The starting design was a nanobody (VHH) modeled against an AraC family transcriptional regulator from Cytophagales, possibly a single domain of that protein.

Target sequence: MKLLSITDFKDYSFDKKCDVVTIYSNYIMHREFPNGKAYLYHTGSFFIEVLYSSLHRKIQTINAFDDVRMLAPYAETVSLADLNF

Starting nanobody: QVQLVESGGGLVQPGGRLRLSCAASGFTLIPSQMQWYRQSPGTERELVAAIIFVIGLRDYGDSVKGRFTISRDNAKTTVYLEMNSLKPEDTATYYCSALYNRRDYWGRGTQVTVSS

Computed backbone of the complex, before any changes:
Amino acid sequence: MKLLSITDFKDYSFDKKCDVVTIYSNYIMHREFPNGKAYLYHTGSFFIEVLYSSLHRKIQTINAFDDVRMLAPYAETVSLADLNF
Amino acid sequence: QVQLVESGGGLVQPGGRLRLSCAASGFTLIPSQMQWYRQSPGTERELVAAIIFVIGLRDYGDSVKGRFTISRDNAKTTVYLEMNSLKPEDTATYYCSALYNRRDYWGRGTQVTVSS
């Protein structure tokens, strides 16, 4: 079983990155921001973030990272009520 | 070469229904998204509906929400626009477009006319 490396992913074309998101990753969550949405996925080895622009009505970027500190914006969308019961 | 061919337009009475089809060919990978735009003479092209395949998002223009539905054929690169409760202001040329390799591709359009 071959694991996809983040380095190989970063060199893929835009459309090939979309295929990896669709076929080889699992959706985790999304977050909204002014004029857009960010969708978070995981491949088993690294995270993929897909940024959708509601202004341009299209995907702007597909970024990959394996540094968990990059997850901070997603932690901020978790309700404090869900954490403090 | 990439081609997008729209079909299903026509003349319909207010309150009627139409289904537009967009057959896509010449793509080696599935486009990241496909959409419908429309344009009446003297106006700017406006988004009607979009389907963003990679994130599973369907997005609609405000004037058509609740009346129109975008969908696709899972076995083919064909996208549909189901148009219900049609109004005279929906009269326009409807264009299919696809985002592929970060470029927009366009069909030639199909005419929809809603008139009593």

Residues are numbered sequentially along each chain, with no antibody scheme. The binder's CDR2 laid Ile52, Val54, Ile55 and Leu57 on a hydrophobic patch formed by the target's helical Cys18 and Val21 and its strand residues Tyr39, Val50, Tyr52 and Ile59. CDR1 and CDR3 met the helix at target Phe14 and Asp15, and both also reached the strand carrying target Arg57, Lys58, Ile59 and Gln60.

All complexes here were computed, so every binding outcome is a prediction and none a measurement. Each variant was built on, and compared with, the best design so far, called the parent. Changes always refer to the binder.

The first variant combined p.Leu29Phe, p.Ile55Thr and p.Arg102Lys. Leu29 had rested on target Asp15, Ile55 on target Tyr39, Val50 and Tyr52, and Arg102 on target Phe14 while hydrogen-bonding to the target's Gln60 backbone. Predicted affinity decreased. Phe29 extended to target Lys16 and Asp19, but Thr55 kept only target Tyr39, and Lys102 lost the hydrogen bond. Poorer coverage of the patch and the missing bond may both have contributed.

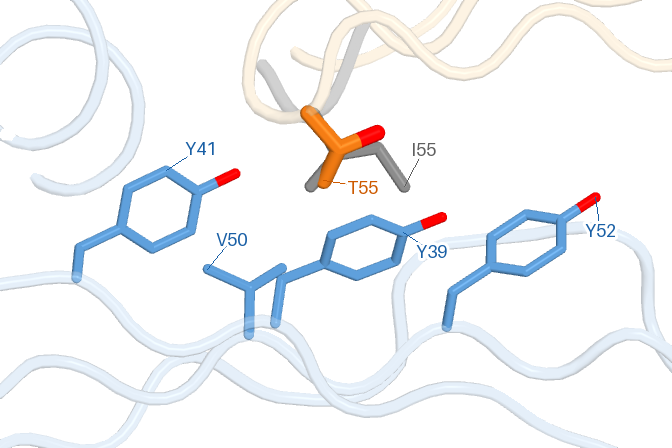
The p.Ile55Thr change beside target Tyr39, Tyr41, Val50 and Tyr52, with the old side chain gray, the new one orange and target residues blue. Throughout, dashed lines are the polar contacts of just the one model drawn; the description keeps to bonds found in a majority of the models.

Next came p.Leu29Ala, p.Ile52Asp and p.Leu57Ile. Leu29 had touched target Asp15, while binder Ile52 and Leu57 both leaned on target Tyr52, the isoleucine also meeting target Ile59. Predicted binding was greatly reduced, and no reliable complex emerged. Burying a carboxylate is costly, which makes Asp52 a plausible but unproven cause.

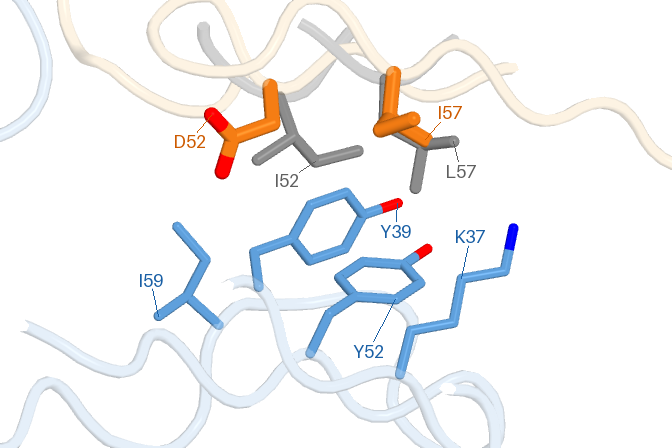
The p.Leu57Ile and p.Ile52Asp changes, overlaid on the parent's pose, near target Lys37, Tyr39, Tyr52 and Ile59.

In CDR1, p.Gln33Leu replaced an amide that had hydrogen-bonded to the backbone of target Arg57 and Ile59 and lain against target Lys58. This change alone was predicted to destabilize the complex severely, leaving the binder's position uncertain. Leucine's side chain cannot form hydrogen bonds, so it probably left the target's backbone groups without a partner.

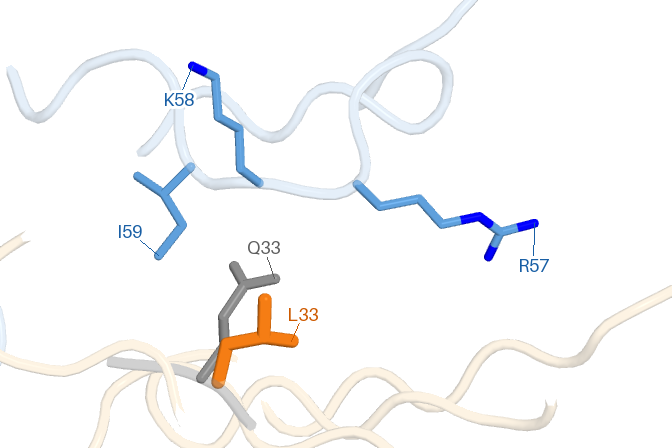
The p.Gln33Leu change with target Arg57, Lys58 and Ile59.

Two CDR2 changes followed, p.Ile55Tyr and p.Leu57Met. Both old residues had contacted target Tyr52, and Ile55 also target Tyr39 and Val50. Predicted affinity decreased sharply, with no trustworthy placement of the binder. A rigid phenol ring may have been too large for the space at 55, although the methionine could share the blame.

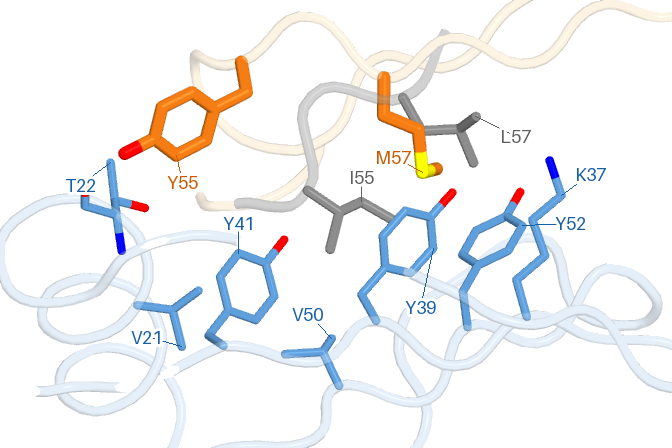
The p.Ile55Tyr and p.Leu57Met changes, overlaid on the parent's pose, among target Val21, Thr22, Lys37, Tyr39, Tyr41, Val50 and Tyr52.

Another variant carried p.Leu57Trp, p.Asp59Tyr and p.Arg102Met. Binder Leu57 had packed against target Tyr52, binder Asp59 had hydrogen-bonded to that tyrosine and formed a salt bridge with target Arg57, and Arg102 had engaged target Phe14 and Gln60. Predicted binding was much reduced, and the model offered no dependable arrangement. Removing two charged anchors while adding bulky rings was probably more than the interface could absorb.

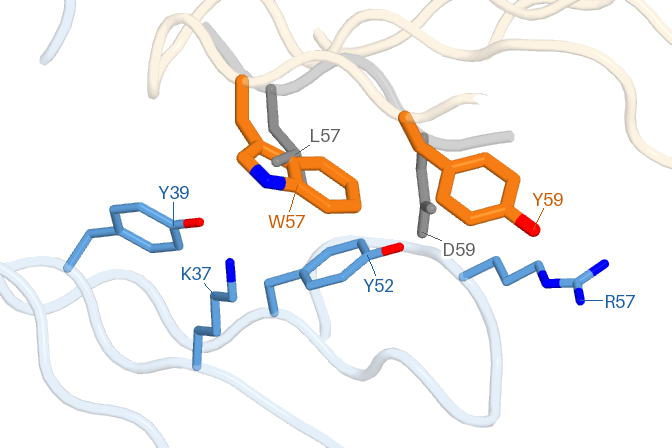
The p.Leu57Trp and p.Asp59Tyr changes with target Lys37, Tyr39, Tyr52 and Arg57.

The pair p.Leu57Asn and p.Arg102Gly altered the leucine on target Tyr52 and the arginine spanning target Phe14 and Gln60. It was predicted to destabilize the complex strongly, and the binding mode was unresolved. Asparagine offers an aromatic ring little nonpolar surface and glycine has no side chain, so either loss could have mattered.

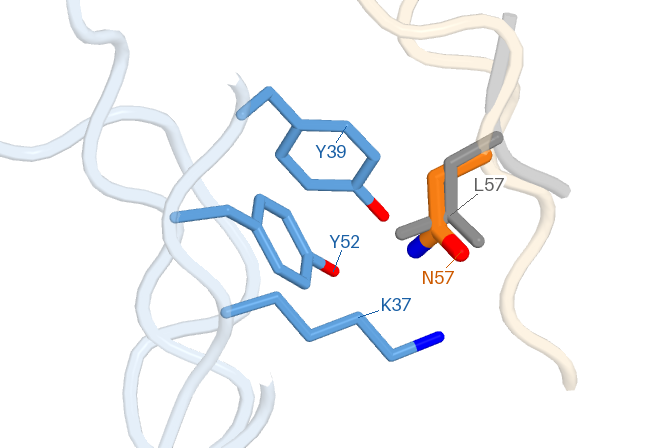
The p.Leu57Asn change near target Lys37, Tyr39 and Tyr52.

In CDR3, p.Asn101Glu changed a residue whose backbone had hydrogen-bonded to target Asp15. Predicted affinity increased, and this variant became the parent. Glu101 kept that bond, packed against target Asp15, and added hydrogen bonds to target Ser13 and the Asp15 backbone. Backbone NH groups at the start of a helix often welcome a carboxylate, which may have outweighed repulsion from the nearby aspartate. Binder Val54 also gained a backbone hydrogen bond to target Tyr41.

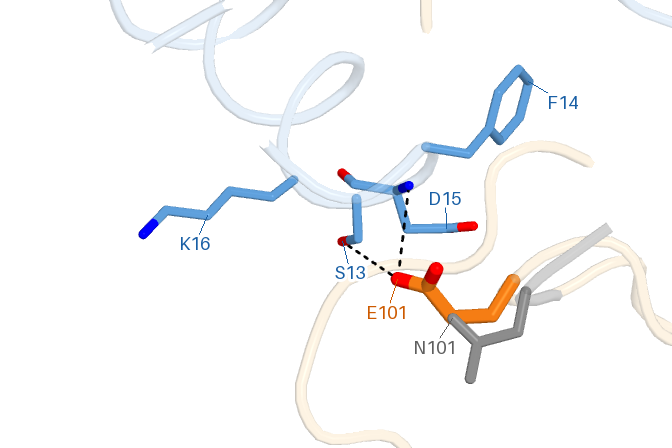
The p.Asn101Glu change with target Ser13, Phe14, Asp15 and Lys16.

Then p.Ile55Leu was paired with p.Leu99Glu. Ile55 had covered target Tyr39, Val50 and Tyr52, and Leu99 had lain along target Lys58. Predicted binding was improved, and both changes were carried forward. Leu55 additionally reached target Tyr41 and Ile59, and Glu99 formed a salt bridge with target Lys58, though binder Val54 lost its new hydrogen bond. Fuller packing and charge pairing were both plausible contributors.

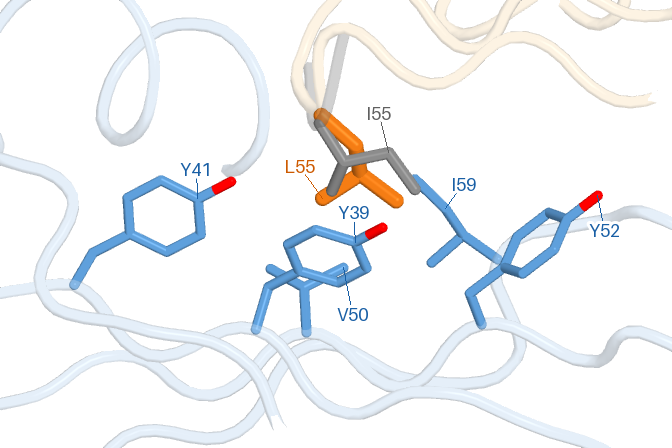
The p.Ile55Leu change among target Tyr39, Tyr41, Val50, Tyr52 and Ile59.

The changes p.Val54Phe, p.Asp59Val and p.Glu99Trp came together. Val54 had sat on target Cys18 and Val21, binder Asp59 had held target Tyr52 and Arg57, and Glu99 had paired with target Lys58. Predicted affinity decreased. Phe54 spread onto target Thr22, Val50 and Ile59, and Trp99 lay on target Lys58 and bonded to the target's Ile59 backbone, but Val59 hardly met the target. The added packing apparently did not repay the lost salt bridges.

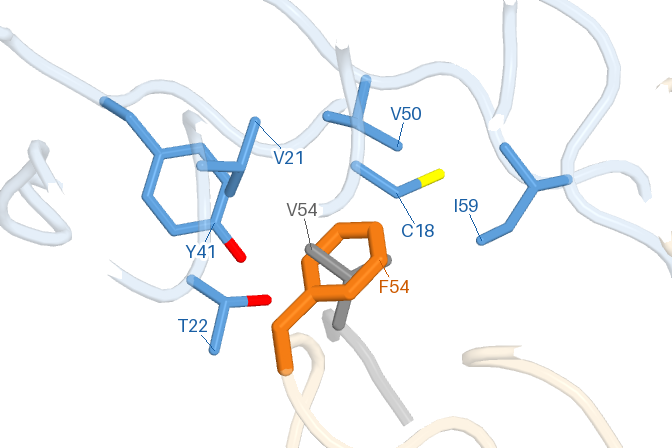
The p.Val54Phe change with target Cys18, Val21, Thr22, Tyr41, Val50 and Ile59.

The next variant made p.Ile30Pro, p.Leu55Ile and p.Arg103Glu. Ile30 had grazed target Asp15, Leu55 had filled the hydrophobic patch, and Arg103 had made no lasting contact. Predicted binding was essentially unchanged, so the parent stayed. Pro30 and Glu103 remained peripheral. Ile55 gave up target Tyr41 and Ile59, while binder Val54 picked up the latter. Either isomer seemed acceptable at 55, hinting that Glu99 had supplied much of the earlier gain.

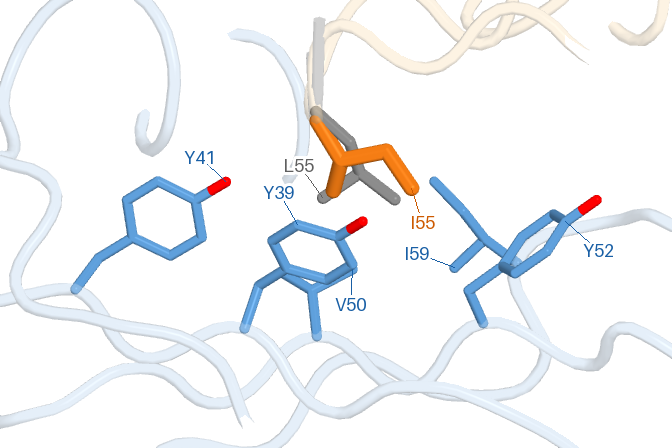
The p.Leu55Ile change among target Tyr39, Tyr41, Val50, Tyr52 and Ile59.

With p.Leu29His, p.Leu55Tyr and p.Arg102His, rings replaced residues at three sites. Leu29 had contacted target Asp15 and Lys16, Leu55 the patch, and Arg102 target Phe14 and the backbone of target Ile59 and Gln60. A large decrease in affinity was predicted, and the binder could not be placed reliably. This again fitted crowding by tyrosine at 55, though that change was never tested alone.

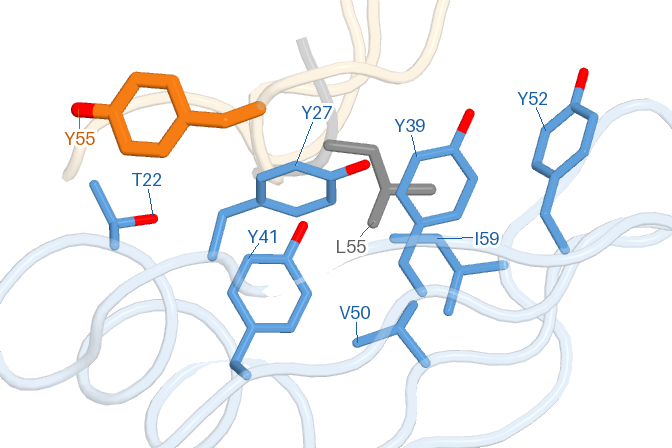
The p.Leu55Tyr change with target Thr22, Tyr27, Tyr39, Tyr41, Val50, Tyr52 and Ile59.

A further set comprised p.Pro31Ala, p.Asp59Asn and p.Tyr100Arg. Pro31 had brushed target Asp15, Tyr100 had packed on it, and binder Asp59 had engaged target Tyr52 and Arg57. Predicted binding was greatly reduced. Asn59 kept the hydrogen bond to target Tyr52 but lost the salt bridge, and Arg100 touched target Asp15 without forming one. Ala31 made no stable contact and neighboring CDR1 contacts disappeared, so a loosened loop may have compounded the lost charge.

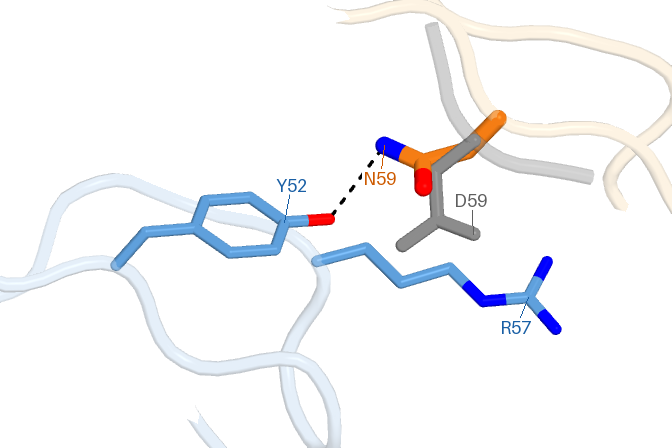
The p.Asp59Asn change with target Tyr52 and Arg57.

On its own, p.Ser32Arg enlarged a residue that had nestled against target Phe14 and hydrogen-bonded through its backbone to target Asp15. Predicted affinity decreased steeply. Arg32 formed salt bridges with target Asp15 and Asp19 and touched target Cys18, but binder Leu29 lost target Asp15, Glu99 lost its salt bridge, and Glu101 lost its bond to target Ser13. The long side chain probably displaced the binder, showing how attractive new contacts can cost established ones.

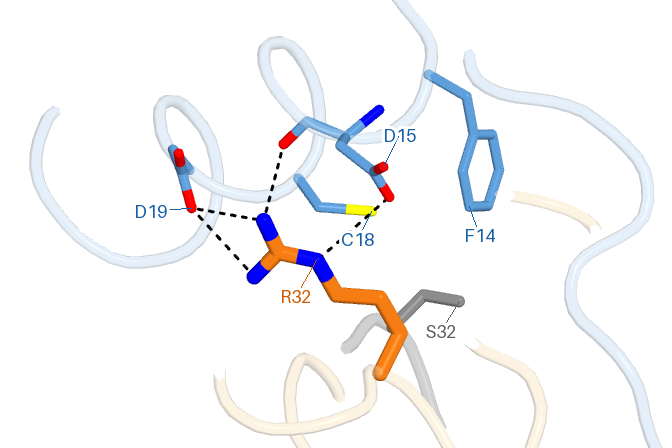
The p.Ser32Arg change with target Phe14, Asp15, Cys18 and Asp19.

The same serine, beside target Phe14 and Asp15, was changed by p.Ser32Gly, together with p.Leu57Arg at the leucine on target Tyr52. The pair was predicted to destabilize the complex greatly. Gly32 only skimmed the helix. The binder's new Arg57 still touched target Tyr52 but approached the like-charged target Lys37, and binder Asp59 lost its salt bridge. Repulsion and thinner packing may both have counted.

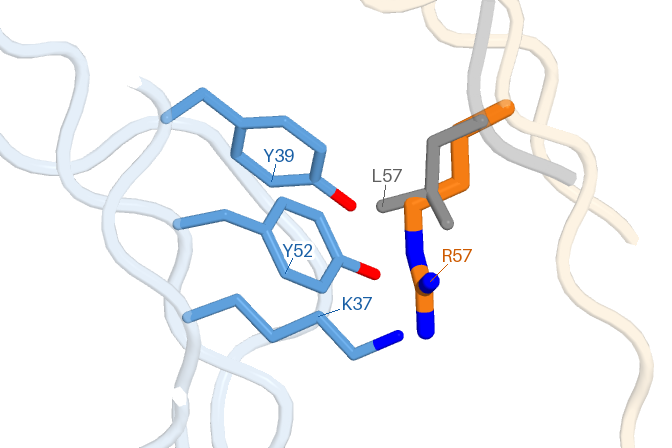
The p.Leu57Arg change near target Lys37, Tyr39 and Tyr52.

Next were p.Pro31Asp, p.Tyr100Arg and p.Asp104Ser. Tyr100 had rested on target Asp15, while Pro31 and Asp104 had made only glancing contact with target Asp15 and Lys58, respectively. Predicted binding was much reduced. Asp31 sat close to target Asp19, Arg100 scarcely reached target Asp15, and Ser104 had no steady partner. Binder Leu29 and Ser32 lost contacts with the helix, perhaps through charge repulsion or the loss of proline's rigidity.

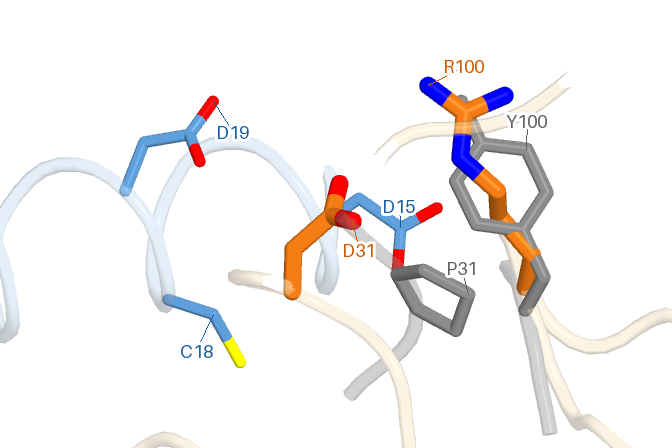
The p.Pro31Asp and p.Tyr100Arg changes with target Asp15, Cys18 and Asp19.

Another variant joined p.Ile30Pro, p.Gly56Lys and p.Tyr100His. Ile30 had lightly touched target Asp15, Gly56 had made no lasting contact, and Tyr100 had packed on that same aspartate. The combination was predicted to stabilize the complex and became the parent. His100 hydrogen-bonded to target Asp15, and Glu101 gained a bond to the target's Phe14 backbone, although Ser32 lost its backbone bond. With Pro30 and Lys56 still peripheral, the histidine was the likeliest contributor, but it was not isolated.

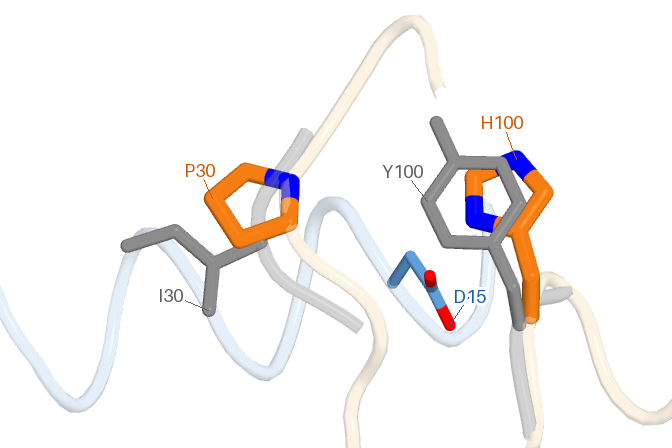
The p.Tyr100His and p.Ile30Pro changes beside target Asp15.

Back in CDR2, p.Leu55Gln and p.Asp59Gly replaced the leucine in the patch and the aspartate linking target Tyr52 and Arg57. Predicted affinity decreased greatly, and no convincing complex was obtained. A polar amide among hydrophobic residues and a missing salt bridge probably weakened both ends of this loop's grip.

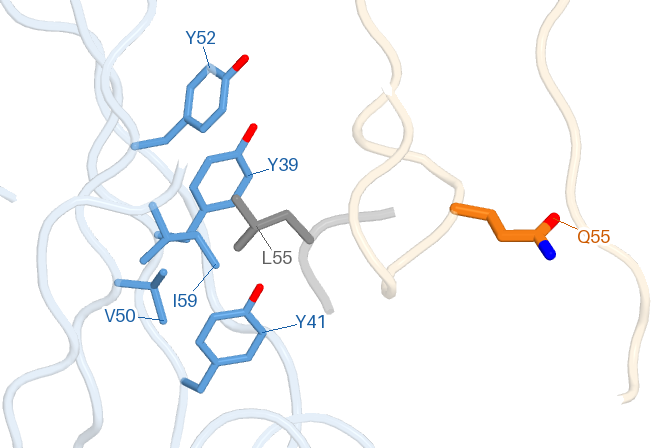
The p.Leu55Gln change, overlaid on the parent's pose, among target Tyr39, Tyr41, Val50, Tyr52 and Ile59.

The changes p.Ile52Val, p.Glu101Thr and p.Arg102His followed. Binder Ile52 had touched target Tyr52 and Ile59, Glu101 had bonded to target Ser13, Phe14 and Asp15, and Arg102 had linked target Phe14 to the strand backbone. Predicted binding was severely reduced. Val52 preserved its contacts, whereas Thr101 and His102 lost their hydrogen bonds and made only faint contact. The shorter CDR3 side chains were therefore the likelier cause.

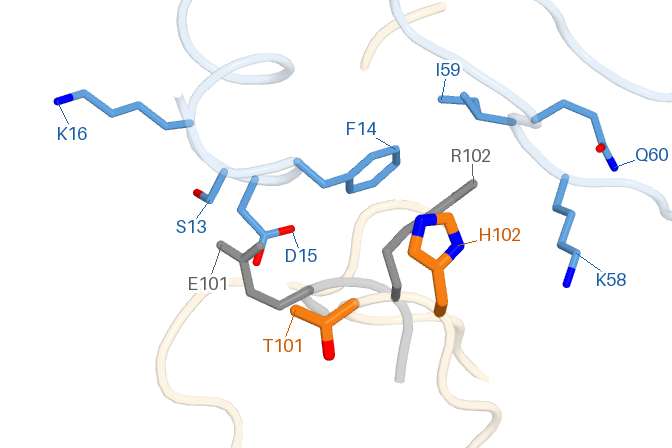
The p.Glu101Thr and p.Arg102His changes with target Ser13, Phe14, Asp15, Lys16, Lys58, Ile59 and Gln60.

One variant combined p.Ser32Arg, p.Asp59Asn and p.Glu101Ile. Ser32 had lain against target Phe14, binder Asp59 had held target Tyr52 and Arg57, and Glu101 had bonded to the start of the helix. These changes were predicted to destabilize the complex heavily, with no credible pose remaining. Arg32 had already been harmful alone, and removing both carboxylates probably added to the damage.

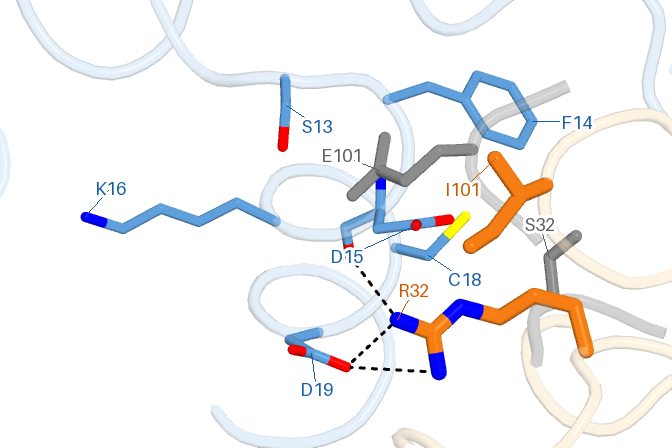
The p.Glu101Ile and p.Ser32Arg changes with target Ser13, Phe14, Asp15, Lys16, Cys18 and Asp19.

The best design overall carried p.Ile30Pro, p.Ile55Leu, p.Gly56Lys, p.Leu99Glu, p.Tyr100His and p.Asn101Glu. Its predicted binding was greatly improved over the start, and its interface was modeled with confidence.

Final nanobody: QVQLVESGGGLVQPGGRLRLSCAASGFTLPPSQMQWYRQSPGTERELVAAIIFVLKLRDYGDSVKGRFTISRDNAKTTVYLEMNSLKPEDTATYYCSAEHERRDYWGRGTQVTVSS

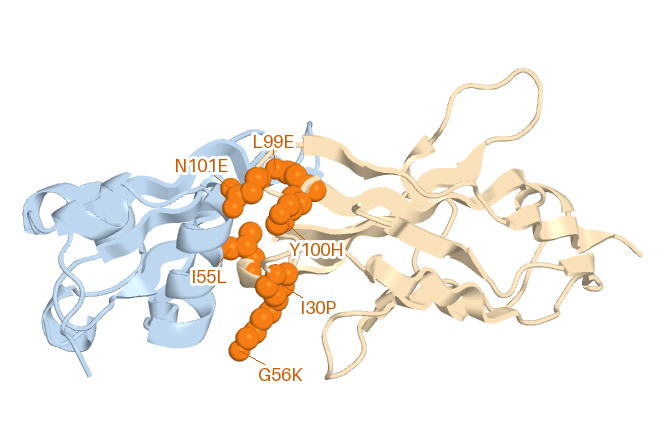
The whole final complex, with the target pale blue, the binder pale orange and side chains that differ from the start as orange spheres.

Against this target, the predictions favored aliphatic side chains at binder positions 52, 54, 55 and 57, with leucine or isoleucine at 55 among the target's tyrosines. Around that core they favored matched polar partners: binder Asp59 for target Arg57 and Tyr52, Glu99 for target Lys58, and Gln33 and Arg102 for the target's strand backbone. At the helix, they favored binder Glu101 by target Ser13, His100 by target Asp15, and a small serine at 32 against target Phe14.

The clearest things to avoid, each tested alone, were leucine at binder position 33 and arginine at 32. Evidence from combined changes also argued against polar residues or tyrosine in the core, positive charge near target Lys37, negative charge near target Asp19, and giving up binder Pro31, Asp59, Glu101 or Arg102.